Substitutions in an antibody Fv designed against ribosome-binding factor A

Target, ribosome-binding factor A: MRDGIETKSQRLLRIEHEIVRELSEILRAELKDPRVGFVTLLSCDVSPDLRSAVVHASPLGDARATAATMKGLQSAAGFLSTALGKRIHTRRTPSLTFVRDESIAQGVRVTTMIDEVVRRDERKAHGE

Starting Fv, with heavy (HC) and light (LC) chains each numbered sequentially: VH: QVQLQQSGPDVVRPGVSVKISCKGSGYTFTKYGMHWVKQSHAKSLEWIGVINTGDGNTKYNQKFKGKAAITVDKSSSTAYLELARLTSEDSAIYYCASSKGPRALLYWGQGTSVTVSS VL: DIVLTQSPATLSVTPGDSVSLSCRASQTINVNLHWYQQKSHESPRLLIKYAKIRVSGIPSRFSGSGSGTDFTLSINSVETEDFGMYFCQQNKSYPYTFGAGTKLELK

Folding the sequences together gives this model.
């Protein structure tokens, strides 16, 4: 008996990795929503029937910028799902839901350092 | 094969402190936050707080500020919950639970019963 | 704090019945709603994450739906092993909060 540990097939893990890769490229190349700032897609959880995917995103910036990014991602979910479907070869393209995830490998320390560098660069750009 | 192993039950007198341990194994301990959850009367569940096991930063439910202190010992892959100045309202089962970042609590310890008796 | 209101408090059923458990949030939590089962003398067990994603290894008779403020856990054809407590939990905002639970019991 499994004692609460989630087990995923190797196929599902590959699909999840492929979704994150392709969505990251779609965001960079095709999404033009001005609300969406810098964001890293960390991982996703795909339902076993492939109908739903929850994408864990780590936006950069202050509270206002990160909130705007998450709103823009969710508003674009339909567009992103359609674009994803053209790039992946699964029997079904999942609907997408984006959730904020502040944790990455090495934890908060690494994220905090990256956020500080970005904020300094933003201040320089605005103060010119 | 992730496992969260908690310390055994405690029966204590009012006014003292108790420290509960939660040892994580089967994963890289410092990559995942450790949460603590209280289950008291009527089976209600209350989130106490979380610690980032890598840098020790904590976030507490305001209800438990001044009551609970969450710490970690990275070298032993163990998180701790200390409860201060115990009263009968602190009698409960305390769980540790882990997730990667702000995600659902997938891994749970077996629970530690604390009974405050006069 | 975001309050989660579960209803009904108790649900008495016969095995084979299909049931729905409700969880309502005091403000929108998008899909940040998770369902746990707790059987007598056991730790909580995650069933459904993010409103509708069933955790691997959980039987397909469990399903979740909803977003925003209204969420439902459905159990199609209840089995005897399903009796126990069911809790919803949100992780949209700190502090994380739980509903008071629904007890699923034999009629």

All structures and binding effects described here are computed predictions, not measurements.

(1) With HC Arg103Lys and LC Val31Ile, predicted affinity falls sharply. In the starting design, Arg103 in CDR-H3 hydrogen-bonds to target Ser43 and lies against His56, while Val31 in CDR-L1 touches target Thr97. The variant cannot be placed reliably, so neither conservative change can be singled out.

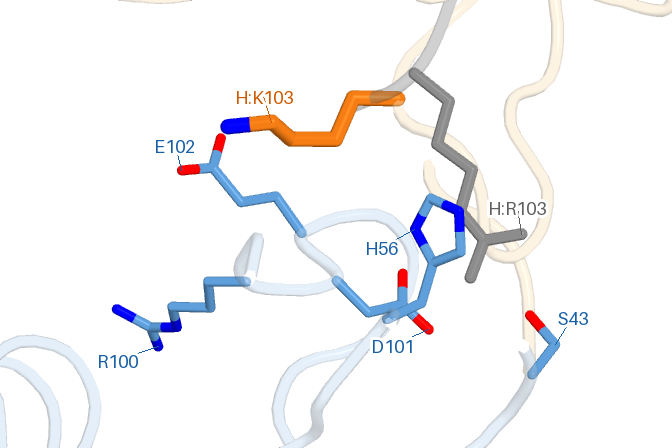
HC Arg103Lys near target Ser43 and His56, with the old side chain in gray, the new in orange and target residues in blue. The close-ups each come from a single predicted structure, whose polar contacts are dashed; the discussion ignores those that don't recur across predictions.

(2) LC Lys49Tyr, Tyr50Asn, Arg54Thr and Ser56Trp together come out far behind in the prediction. No dependable pose remains. Framework Lys49 ordinarily forms salt bridges with target Glu6 and Asp45. In CDR-L2, Tyr50 covers target Val54, His56 and Val99, Arg54 grazes Pro48, and Ser56 hydrogen-bonds to the Thr7 backbone. Losing both a complementary charge and an aromatic surface is a plausible cause.

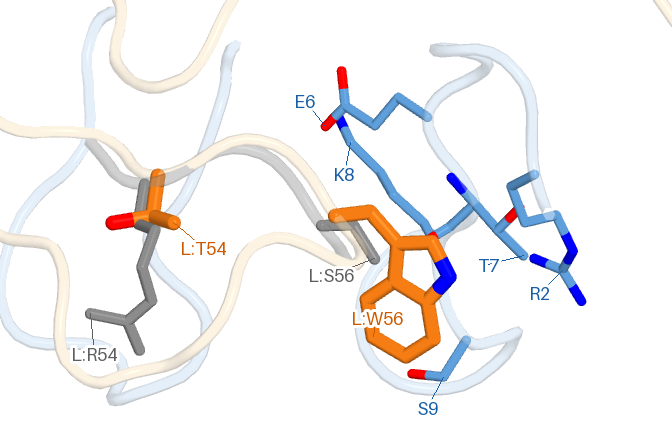
LC Ser56Trp and Arg54Thr near target Glu6, Thr7 and Lys8, with the variant overlaid on the earlier pose.

(3) After HC Gly101Asp and Arg103Ser, predicted binding is reduced. Gly101 only brushes target Ser103, whereas Arg103 reaches Ser43 and His56. The new pose is uncertain, but serine is probably too short for those contacts, and the pair makes CDR-H3 more negative beside an acidic surface.

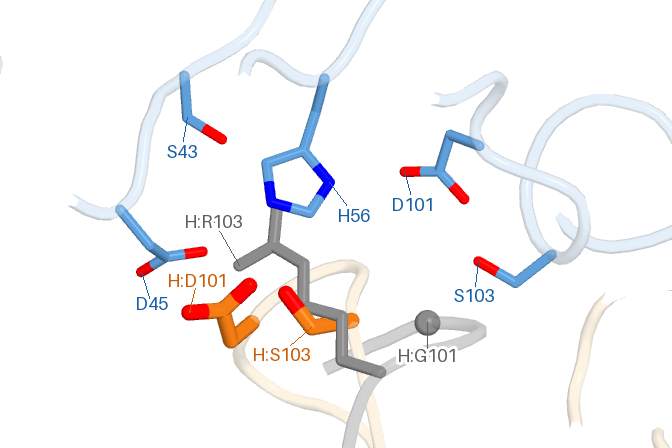
HC Arg103Ser and Gly101Asp with target Ser43, His56, Asp101 and Ser103.

(4) A variant carrying LC Asn30Asp, Val31Gly, Lys49Asn and Ile53Leu is much less likely to bind, by the model. Its placement is unresolved. Asn30 lies just within reach of target Thr97 and Phe98, and Ile53 rests on Asp45, Ser47 and Val54. Glycine removes the side chain that meets Thr97, and asparagine cannot form the Lys49 salt bridges; either may contribute.

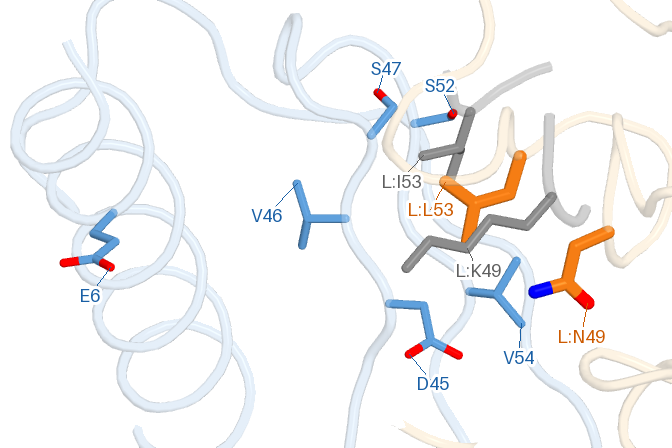
LC Ile53Leu and Lys49Asn with target Glu6, Asp45, Ser47 and Val54.

(5) The pair HC Lys100Ala and LC Lys49Leu is computed to be strongly unfavorable. It yields no trustworthy pose. Because Lys100 makes no lasting target contact, the likelier cause is nonpolar leucine in place of the lysine facing target Glu6 and Asp45, although an effect on CDR-H3 shape remains possible.

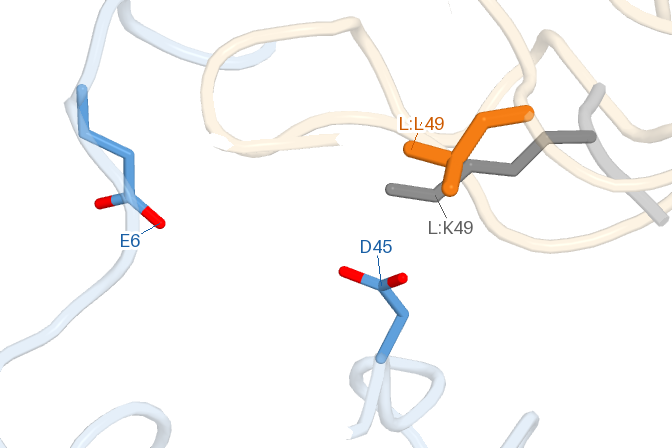
LC Lys49Leu beside target Glu6 and Asp45.

(6) With HC Gly33Trp, HC Pro102Glu and LC Val55Leu, predicted affinity rises. Trp33 gives CDR-H1 a contact with target Glu102 that glycine lacks. Where Pro102 simply touches target Asp101, HC Glu102 forms a salt bridge with target Arg100 and a hydrogen bond to the backbone of target Glu102, despite their like charges. The pose shifts: position 55 leaves target Glu6, and HC Val2 and Tyr107 leave Ile5. The new heavy-chain contacts presumably outweigh these losses. This variant becomes the working design.

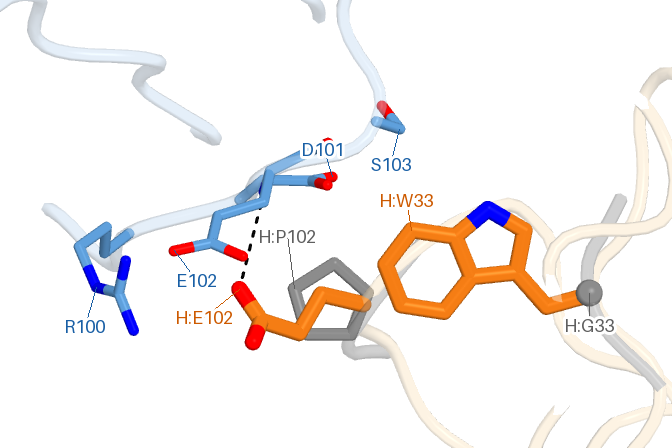
HC Pro102Glu and Gly33Trp with target Arg100, Asp101, Glu102 and Ser103.

(7) HC Arg103Lys combined with LC Ser56Leu comes out ahead in the prediction. Lysine keeps the Ser43 hydrogen bond and His56 contact but gives up the salt bridge that arginine now makes with target Asp101. Position 56 moves from target Glu6 and Thr7 to Thr7 and Lys8, where leucine offers more nonpolar surface, and HC Trp33 settles against target Ser103. Since Arg103Lys also appears in variant 1, that result may reflect Val31Ile or the different background. Both substitutions are carried forward.

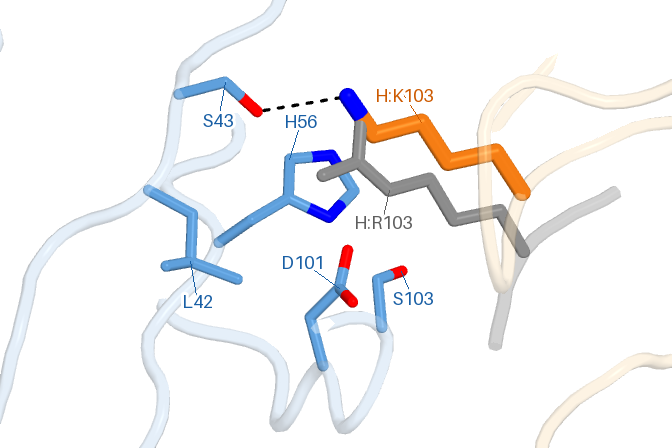
HC Arg103Lys with target Ser43, His56 and Asp101.

(8) For HC Glu102Tyr with LC Asn30Leu and Lys52Asn, predicted binding is greatly reduced. In the working design, HC Glu102 hydrogen-bonds to target Glu102 and Ser103, Asn30 bonds to the target Phe98 backbone, and Lys52 touches target Ser52. Bulkier or less polar side chains may disturb these contacts, but the model finds no reliable pose to show which matters.

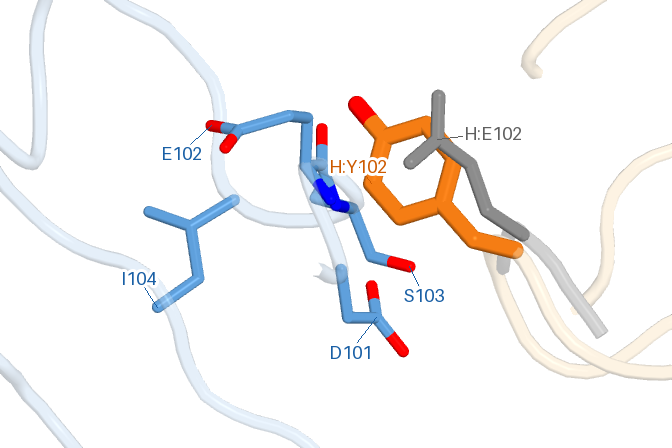
HC Glu102Tyr near target Asp101, Glu102 and Ser103, with the variant overlaid on the earlier pose.

(9) The combination of HC Met34Ile, Asn57Gln and Leu106Asp with LC Tyr96Arg is computed to be favorable. None of the new residues contacts the target steadily, and of the old ones only Leu106 skims Glu6, so the effect appears indirect. In the shifted pose, HC Lys103 gains a salt bridge with target Asp45 and LC Leu56 reaches Ser9. HC Glu102 fits against target Ser103 and escapes the like charge of Asp101, although it and LC Asn30 each lose a hydrogen bond to the target backbone. All four substitutions enter the working design.

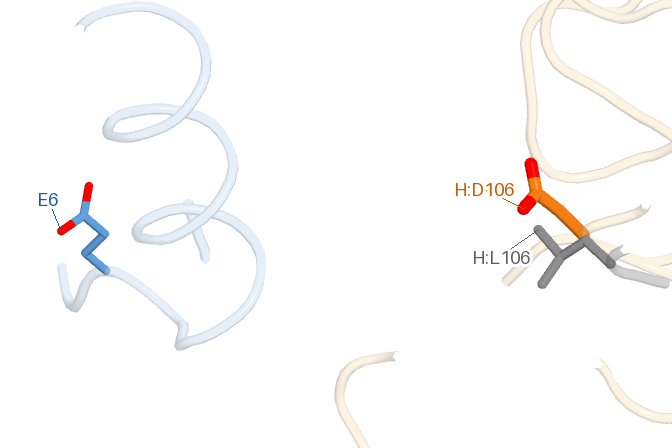
HC Leu106Asp near target Glu6.

(10) On introducing LC Ile53Val and Leu56Phe, predicted affinity falls. The smaller valine retains target Asp45, Ser47 and Val54 but loses Ser52. Phenylalanine retains Lys8 and Ser9 but loses Pro48. Both positions thus seem to fit the target less completely.

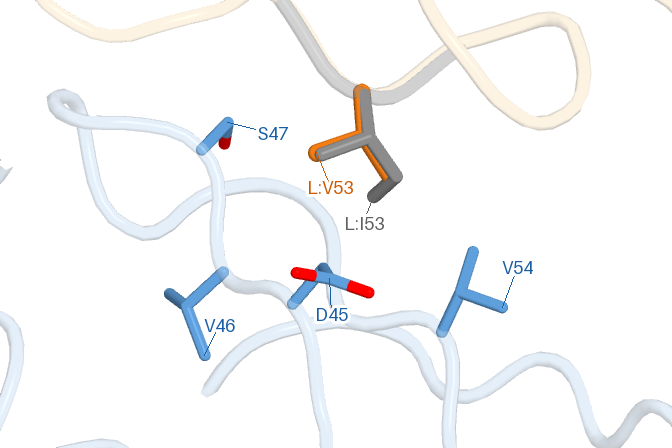
LC Ile53Val with target Asp45, Ser47 and Val54, with the old binder overlaid on the new pose.

(11) LC Lys49Tyr together with Ile53Val comes out well behind in the prediction. Tyrosine trades the salt bridge to target Asp45 for a hydrogen bond, and Val53 now touches only Asp45. The shifted Fv regains target Ile5 but loses the bonds from HC Lys103 to Ser43 and from HC Glu102 to Ser103. The drop exceeds that of variant 10, which shares Val53, suggesting that the charge at position 49 matters.

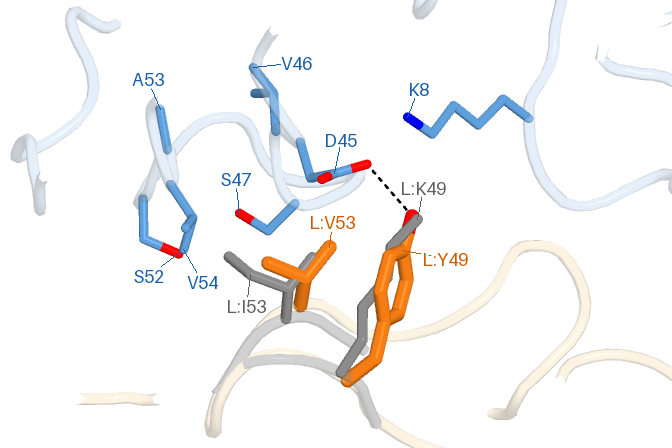
LC Ile53Val and Lys49Tyr with target Asp45, Ser47, Ser52 and Val54.

(12) HC Trp33Thr, HC Gln57Thr and LC Lys52Asp make the Fv far less likely to bind, by the model. No convincing pose emerges. Gln57 has no stable target contact, but Trp33 rests on target Ser103, and Lys52 touches Ser52 and hydrogen-bonds to Thr97. The shorter replacements probably cannot span these distances, and aspartate also reverses the charge.

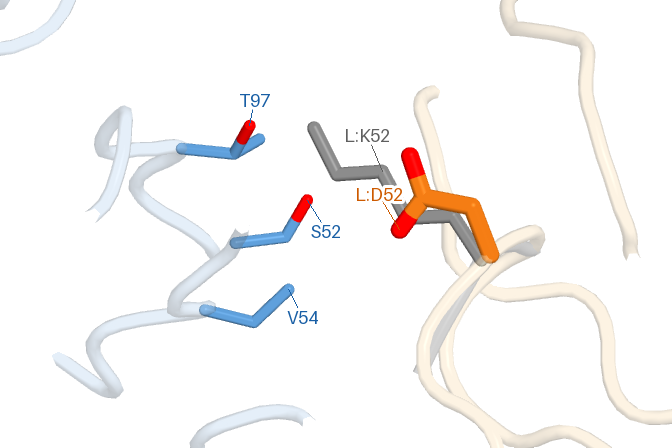
LC Lys52Asp near target Ser52, Val54 and Thr97, with the variant overlaid on the earlier pose.

(13) With HC Glu102Asn and LC Leu56Pro, predicted binding is reduced. Asparagine bonds to the backbone of target Glu102 but lacks the glutamate's contacts with Ser103. Proline only skims target Ser9, Leu12 and Pro48, where leucine sits firmly on Lys8, Ser9 and Pro48. New contacts from HC Trp33 and Val50 to target Ile104, and a restored bond from LC Asn30 to Phe98, apparently do not compensate.

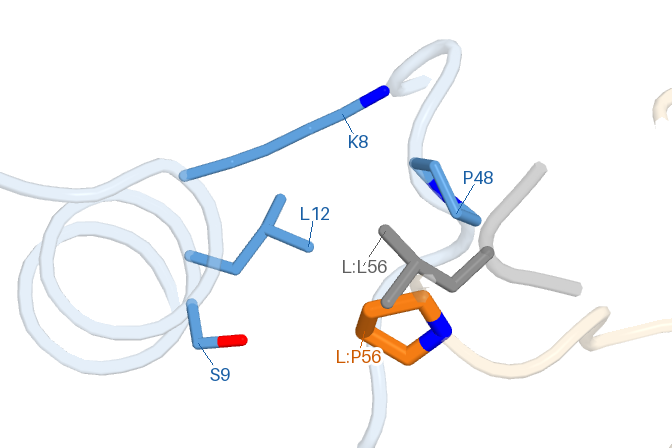
LC Leu56Pro with target Lys8, Ser9, Leu12 and Pro48.

(14) The set HC Trp33Ser, LC Asn30Tyr and LC Ile53Met is computed to be markedly unfavorable. Serine loses the tryptophan's contact with target Ser103, and Tyr30 loses a faint touch on Phe98 and Val99. Methionine adds target Val46 and Ala53, but both it and LC Lys52 are now off Ser52. HC Glu102 also loses its bond to Ser103, so a weakened hold around that residue may explain the result.

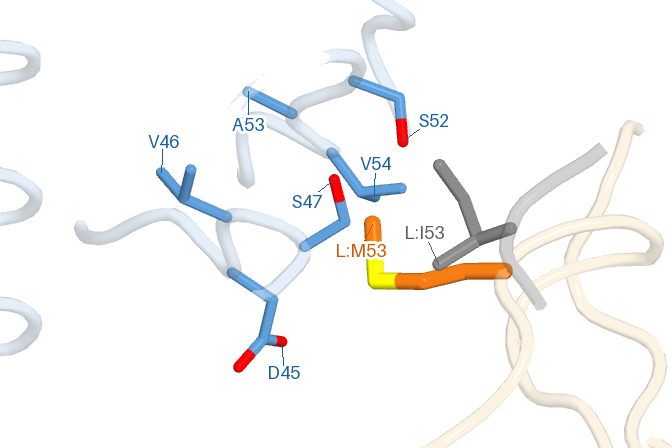
LC Ile53Met with target Asp45, Val46, Ser47, Ala53 and Val54.

The best design overall is variant 9, which also carries the substitutions of variants 6 and 7. It comes out far ahead of the start in the prediction, with a confidently modelled interface.

Final Fv: VH: QVQLQQSGPDVVRPGVSVKISCKGSGYTFTKYWIHWVKQSHAKSLEWIGVINTGDGQTKYNQKFKGKAAITVDKSSSTAYLELARLTSEDSAIYYCASSKGEKALDYWGQGTSVTVSS VL: DIVLTQSPATLSVTPGDSVSLSCRASQTINVNLHWYQQKSHESPRLLIKYAKIRLLGIPSRFSGSGSGTDFTLSINSVETEDFGMYFCQQNKSYPRTFGAGTKLELK

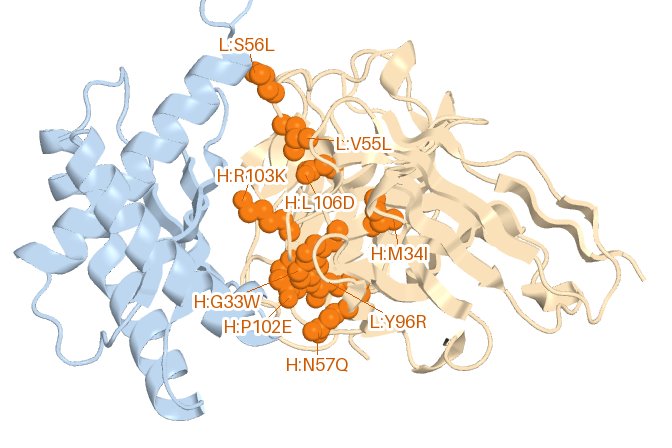
The final complex, with the target in pale blue, the binder in pale orange and side chains that differ from the start as orange spheres.

Against this target, the predictions favor positive charge around Asp45, supplied by LC Lys49 and by HC Lys103, which also engages Ser43 and His56. The adjoining strand surface suits aromatic LC Tyr50 over Val54, His56 and Val99, branched LC Ile53 across Asp45, Ser47, Ser52 and Val54, and LC Val31 and the long, polar LC Lys52 at Thr97. On the flanks, the predictions favor bulky HC Trp33 with HC Glu102 at target Ser103, and aliphatic LC Leu56 against Lys8, Ser9 and Pro48. They argue against removing the charge at LC 49, shortening HC 33 or LC 52, and placing phenylalanine or proline at LC 56. Every variant combines substitutions, so these preferences for individual positions remain inferences.